The target is the molybdate transport system regulatory protein from Desulfobaculum bizertense.

Target sequence: MGLPPLKVKLKVWLETGGEMAFGLGSASLLKEIDQNGSLAAAARELGMSYRAAWGRIKDIEAALGEKLLEKKGGNKSGYRLSPLGRKMLVAYTEWEEQVHAAALRLAREKFPVPVD

Starting binder sequence: DSLADLANSSENGLDLSDGVLKSDYFDGDDEFIKKAYYVRADGTKVPFSSFTKDQRVAVTNKYFDDLLAEGADEDEVDELRARELAAIDRYNAQ

Co-folded model of the target and the binder:
Amino acid sequence: MGLPPLKVKLKVWLETGGEMAFGLGSASLLKEIDQNGSLAAAARELGMSYRAAWGRIKDIEAALGEKLLEKKGGNKSGYRLSPLGRKMLVAYTEWEEQVHAAALRLAREKFPVPVD
Amino acid sequence: DSLADLANSSENGLDLSDGVLKSDYFDGDDEFIKKAYYVRADGTKVPFSSFTKDQRVAVTNKYFDDLLAEGADEDEVDELRARELAAIDRYNAQ
Repeated sequence: MGLPPLKVKLKVWLETGGEMAFGLGSASLLKEIDQNGSLAAAARELGMSYRAAWGRIKDIEAALGEKLLEKKGGNKSGYRLSPLGRKMLVAYTEWEEQVHAAALRLAREKFPVPVD
Repeated sequence: DSLADLANSSENGLDLSDGVLKSDYFDGDDEFIKKAYYVRADGTKVPFSSFTKDQRVAVTNKYFDDLLAEGADEDEVDELRARELAAIDRYNAQ
């Protein structure tokens, strides 16, 4: 193939009241918290200040009316995902994958050039 | 509140009660102090490095006190605070 195919790029998110409620940044932050057990570590991995990461979590929780994080119990510091936080992460991940796949199928149908 | 106490003092001439500390890093080294800035309510940016030691400590403590008041994890906040205060001490010893 002489030229690389065109690529499908997209961003998807949920809004409420005209404001971002949950999108790629939200999902990335929850994923890092799940992997690291710490909001501080997740913020560092994503190149965010702790305040910015905290604020994003609080904004999402306000939009959903429920906590996304739970403090670790006992003498351990940090956070784990709440049941809602885990469900939101899984739902977004599966949703984004399926939307991307559908967008790719449609792009291959509609555009007269190779699309990947 | 340390920021409110400092803002009420006439010796520094800066009103620090209406702003927010900004930084992309909280790893507790001298790069934080060199890169951080204070954003006043009117959008004016003041380099964190231009503050006195007492102003830096007050603004840093206010930043973390606000996080605790919002319900942030005390152990994470306390660890981050200790790192930033130590960085301030190292910077001012230069």

Every complex described here is a computed model, and every binding outcome is a prediction rather than a measurement.

In the first trial, does replacing Y with V at position 25, in a binder loop, sacrifice binding strength? Prediction: no, strength improves greatly. Y25 has no lasting contact with the target, whereas V25 forms a backbone-to-backbone hydrogen bond with target S49. Binder F26 gains contact with target A43 and R44, and binder D27 bonds to the backbone of target Y50, though some helix contacts are lost. The compact, branched valine probably helps the loop settle. This design becomes the baseline, which changes only when a trial improves on it.

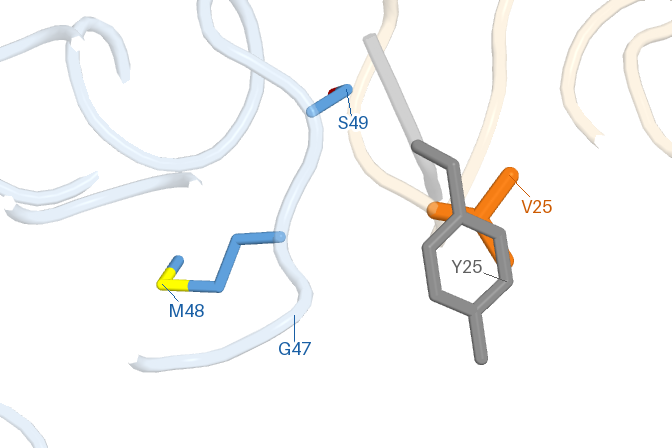
Y to V at position 25 near target G47, M48 and S49, with the old side chain gray, the new one orange and target residues blue. Here and below, any dashes link polar atoms that lie close in one sampled model; the text counts only contacts that most of the models share.

Claim: the variant with F to Y at position 26 and L to H at position 67 binds better than the baseline. Agree or disagree? Prediction: disagree; it binds far worse. In the loop, Y26 keeps target R44 but loses A43 and M48. In the binder's second helix, H67 hydrogen-bonds to target Y50 and W54 but gives up leucine's contact with R51, and binder E70 loses its salt bridge to that arginine. Both sites may prefer nonpolar groups, though their effects cannot be separated.

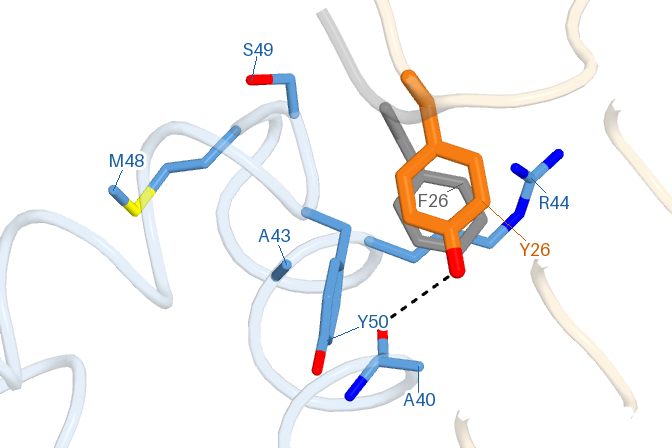
F to Y at position 26, with target A43, R44 and M48.

How would you describe the impact on binding of L to Q at position 21 with E to W at position 76? Prediction: strongly negative, most likely. The variant cannot be placed reliably on the target. L21, in a binder strand, only grazes target R51, but E76, in the third helix, hydrogen-bonds to target S38, Y50 and the backbone of L39 and A40. Tryptophan cannot reproduce that carboxylate network, making it the likelier, though unproven, cause.

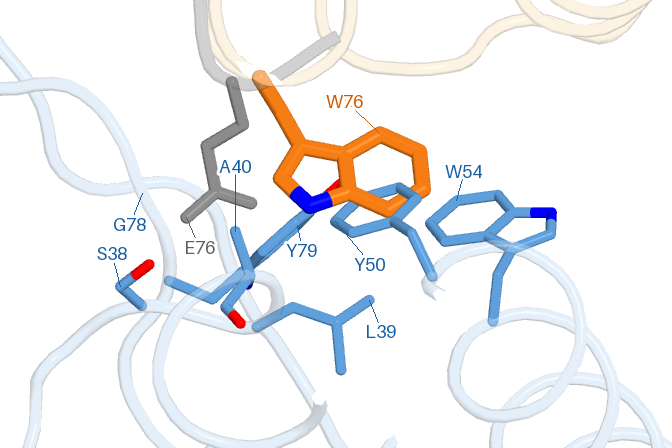
E to W at position 76, overlaid on the baseline pose near target S38, L39, A40 and Y50.

If the baseline acquires L to A at position 80, in the third helix, which way does binding move? Prediction: downward, most likely. Alanine still touches target Y50, but the binder shifts and F26 leaves target A43 and R44. Leucine's bulk may help hold the binder's orientation.

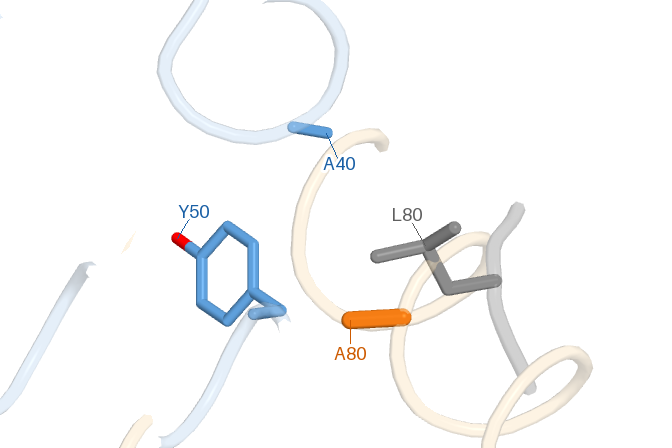
L to A at position 80, with target A40 and Y50.

Do V to G at position 25 and F to D at position 26 sacrifice binding strength? Prediction: yes, severely. No dependable binding arrangement emerges. Glycine may loosen the loop that bonds to target S49, while aspartate removes the ring lying against target A43, R44 and M48. Either could be responsible.

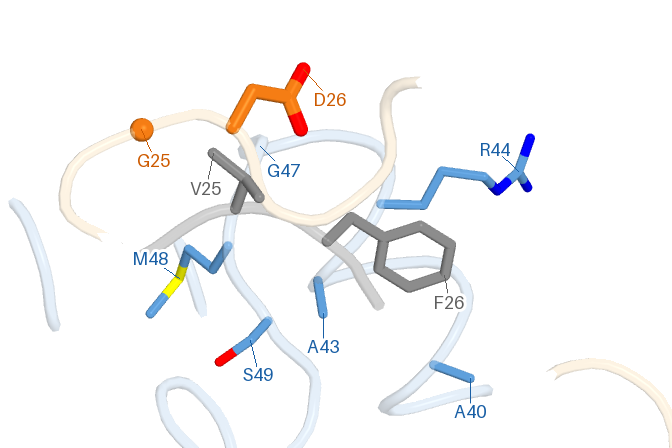
V to G at position 25 and F to D at position 26, overlaid on the baseline pose near target A43, R44, M48 and S49.

Claim: L to G at position 67 makes a better binder than the baseline. Agree or disagree? Prediction: disagree; it binds far worse. Leucine nestles against target Y50, R51 and W54, and without it the binder's placement becomes uncertain. Glycine probably empties that hydrophobic site and may also weaken the helix.

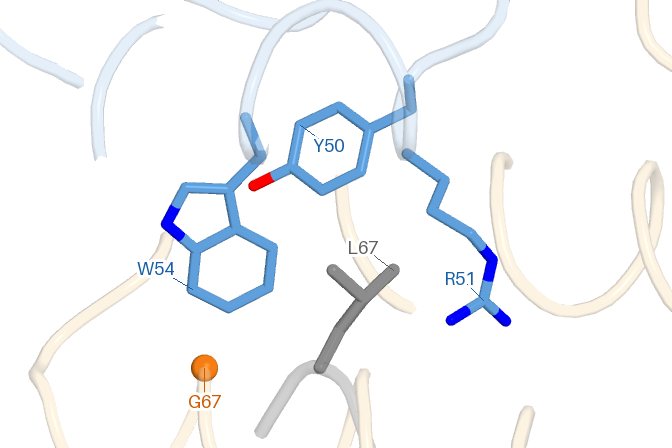
L to G at position 67, with target Y50, R51 and W54.

What is the impact on binding of S to I at position 23 with V to F at position 25? Prediction: very negative, most likely. Both loop positions lose their hydrogen bonds to target S49. F25 reaches target M48, but binder F26 and D27 lose the contacts that came with valine. The larger side chains may together displace the loop.

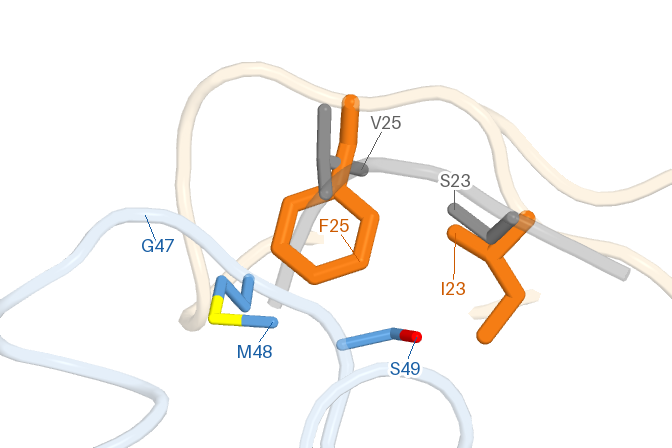
S to I at position 23 and V to F at position 25, with target G47, M48 and S49.

Suppose the baseline acquires E to L at position 70, in the second helix. Where does binding go? Prediction: downward, most likely. Glutamate forms a salt bridge with target R51 and a hydrogen bond with W54. Leucine can make neither and only brushes both residues. A new salt bridge from binder D73 to target K71 apparently does not compensate.

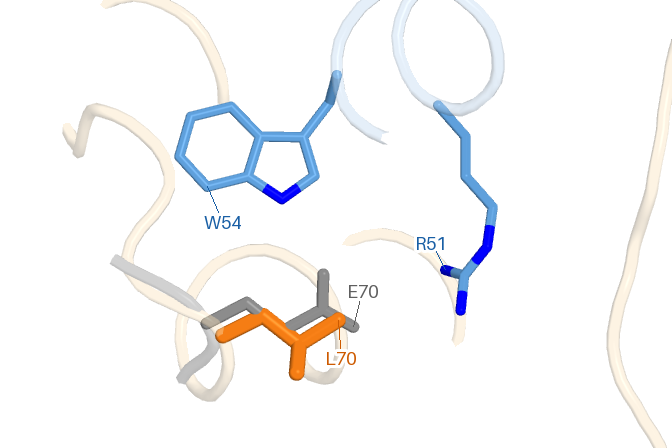
E to L at position 70, with target R51 and W54.

Does A to V at position 72 cost binding strength? Prediction: yes, a great deal. A72 sits in the loop between the second and third helices, against target W54, and the valine variant has no trustworthy placement. There may be room for little more than a methyl group.

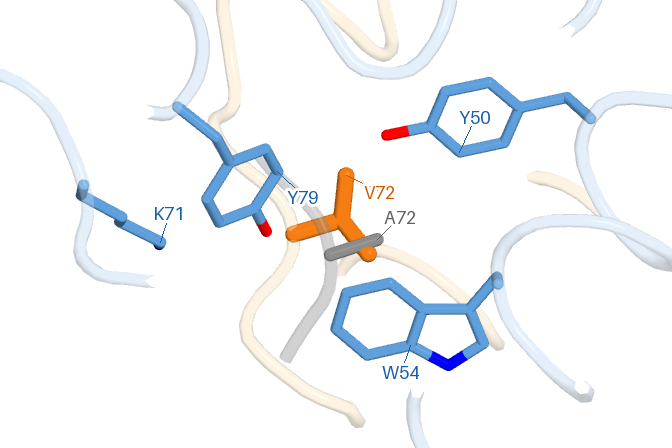
A to V at position 72, overlaid on the baseline pose near target Y50, W54 and Y79.

Claim: V to F at both positions 25 and 77 beats the baseline. Agree or disagree? Prediction: disagree; it binds much worse. In the third helix, F77 meets target Y50 more fully than valine does. However, F25 loses the bond to target S49, and binder D27 releases Y50. This fits the idea that a ring at 25 unsettles the loop, though F77 may contribute.

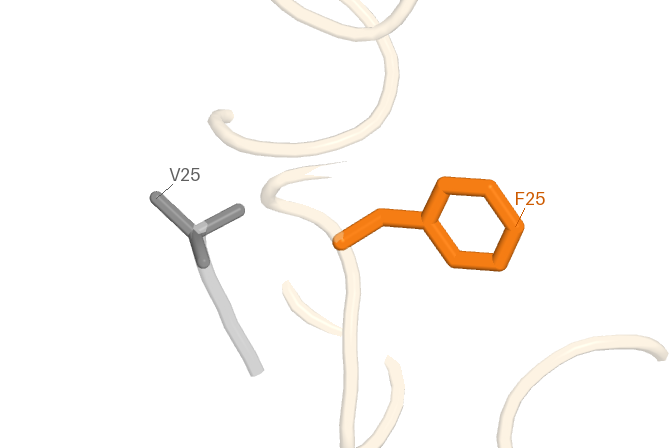
V to F at position 25, with no target residue close enough to be drawn.

How would you describe the effect on binding of D to L at position 73? Prediction: negative, most likely. This loop residue still touches target Y79 but loses its backbone hydrogen bond to it. Aspartate may favor the loop shape that allows the bond.

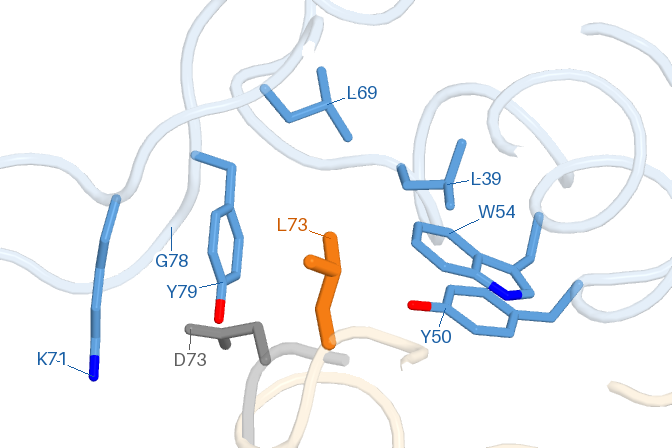
D to L at position 73, with target K71, G78 and Y79.

If the baseline takes on D to L at position 75, which direction does binding move? Prediction: upward, most likely. Both side chains rest against target S77 from the third helix, and binder G71 now gains a backbone hydrogen bond to target K71. Leucine may lie more comfortably there, with no charge to shield from water. The replacement joins V25 in the baseline.

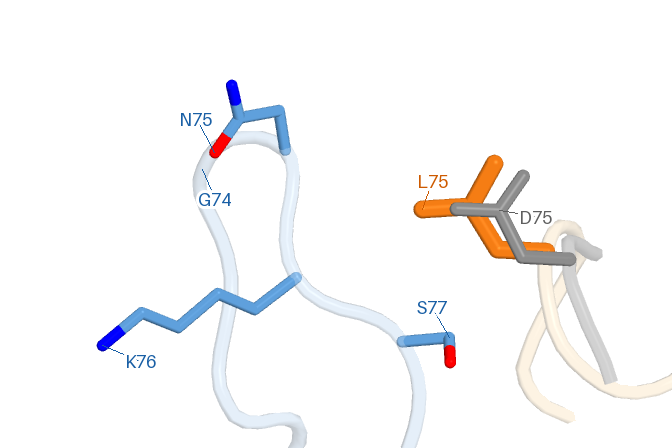
D to L at position 75, with target N75, K76 and S77.

Does L to Y at position 67 sacrifice binding strength? Prediction: yes, heavily. Tyrosine touches the same target Y50, R51 and W54 as leucine, but the salt bridge from binder E70 to R51 disappears. The larger ring probably crowds its neighbors.

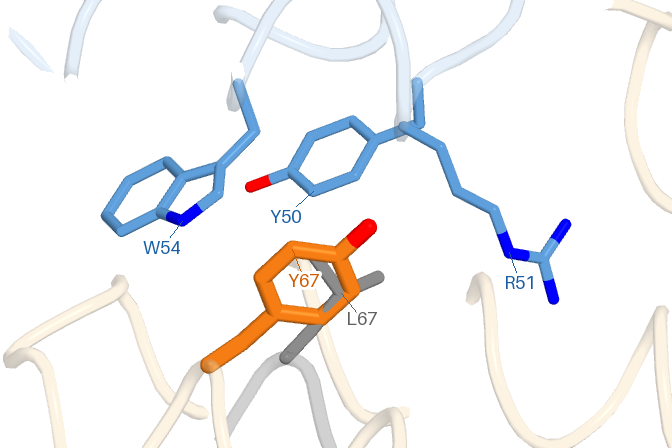
L to Y at position 67, with target Y50, R51 and W54.

Claim: with L75 in place, L to A at position 80 improves on the baseline. Agree or disagree? Prediction: disagree; it binds worse. Alanine keeps target Y50 but loses A40. The binder again shifts, trading its F26 contacts with target A43 and R44 for new ones at G47 and S49, which supports a bracing role for leucine.

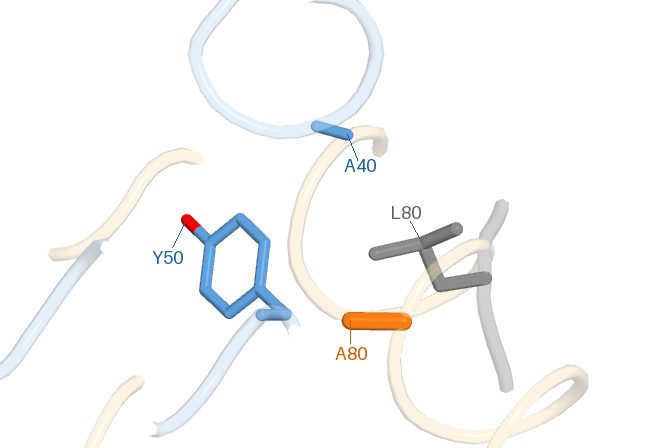
L to A at position 80 in the L75 design, with target A40 and Y50.

How do S to H at position 23 and E to K at position 70 affect binding? Prediction: very negatively, most likely. The model finds no convincing complex. S23 only skims target S49 in this baseline, while lysine puts a positive charge where glutamate paired with target R51. Repulsion is plausible, but histidine's share is unknown.

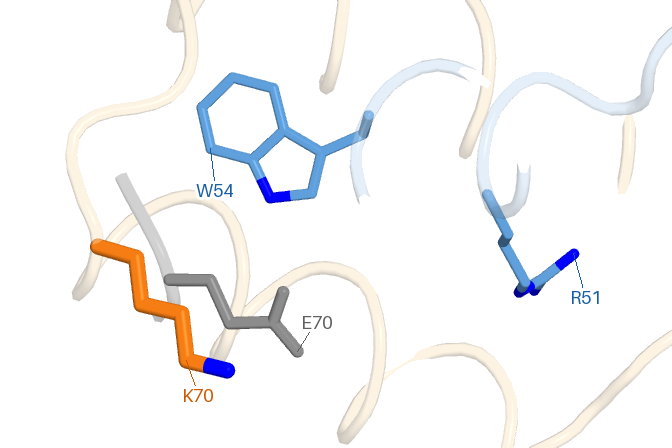
E to K at position 70, with target R51 and W54.

Imagine the baseline with L to M at position 67. Which way does binding go? Prediction: sharply downward, most likely. Methionine keeps leucine's partners, target Y50, R51 and W54, while binder E70 loses its hydrogen bond to W54. Leucine's branched shape may matter, but the contacts do not fully explain so large a drop.

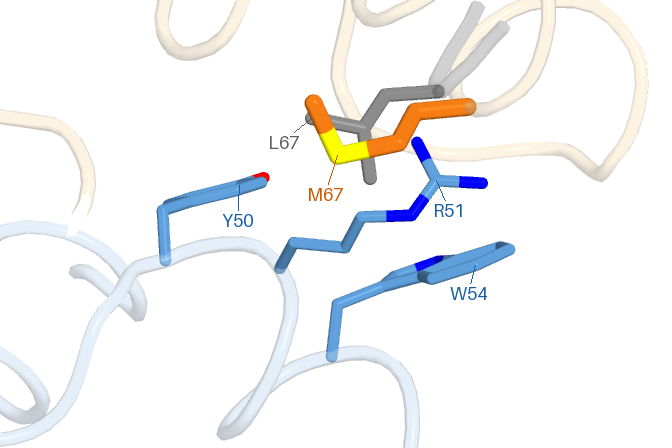
L to M at position 67, with target Y50, R51 and W54.

Does E to I at position 70 give up binding strength? Prediction: yes, by a wide margin. Isoleucine lies against target W54 but forfeits the hydrogen bond to it and the salt bridge to R51. Binder G71 and D73 also lose bonds to target K71 and G78. As with leucine here, a nonpolar side chain seems a poor substitute for carboxylate.

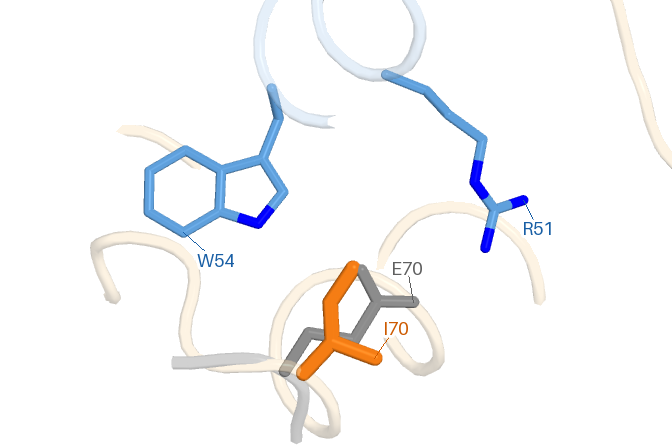
E to I at position 70, with target R51 and W54.

Claim: Y to R at position 63 with R to W at position 83 gives a better binder than the baseline. Agree or disagree? Prediction: agree, it binds better. In the second helix, R63 only grazes target R51, which tyrosine leaned against. In the third, W83 makes no lasting target contact but removes a positive charge near target R44. Relieved repulsion could explain the gain, though neither replacement is tested alone. Both enter the baseline.

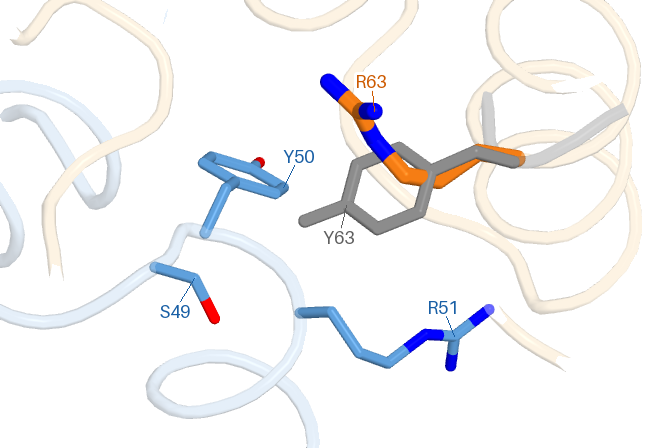
Y to R at position 63, with target S49, Y50 and R51.

On this baseline, what is the impact on binding of L to Y at position 67? Prediction: strongly negative, most likely. Tyrosine retains target Y50, R51 and W54, but binder E70 again loses its salt bridge to R51, and binder L75 leaves target S77. Crowding remains the likely reason.

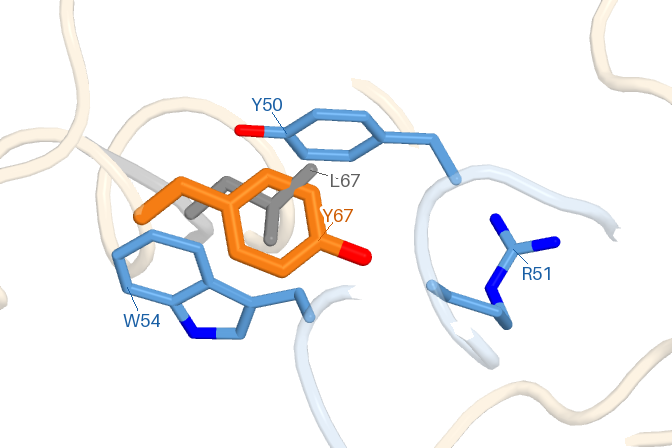
L to Y at position 67 in the R63 and W83 design, with target Y50, R51 and W54.

The best design overall carries V25, R63, L75 and W83. It has a confidently modelled interface and is predicted to bind far better than the starting binder.

Final binder sequence: DSLADLANSSENGLDLSDGVLKSDVFDGDDEFIKKAYYVRADGTKVPFSSFTKDQRVAVTNKRFDDLLAEGADELEVDELRAWELAAIDRYNAQ

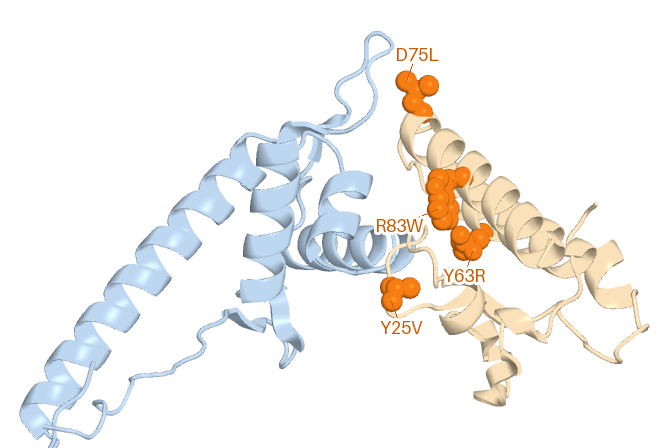
The whole final complex, with the target pale blue, the binder pale orange and the side chains that differ from the start as orange spheres.

So what does this target want from a binder? The predictions favor a close fit around target Y50, R51 and W54: leucine at binder position 67, glutamate at 70 to pair with R51, a small alanine at 72, and leucine's bulk at 80. They also support keeping binder E76 for its hydrogen bonds around target S38 to A40 and Y50, and binder F26 against target A40, A43 and R44, although those two are only replaced alongside other residues.

Around that core, the models favor valine at binder position 25, probably to shape the loop holding F26 and D27, aspartate at 73 beside target Y79, and leucine at 75 against target S77. R63 and W83 are favored as a pair, possibly because positive charge near target R44 is unwelcome. The predictions argue against rings at 25, any of the tested substitutes for leucine at 67, loss of the negative charge at 70, extra bulk at 72 and a trimmed side chain at 80.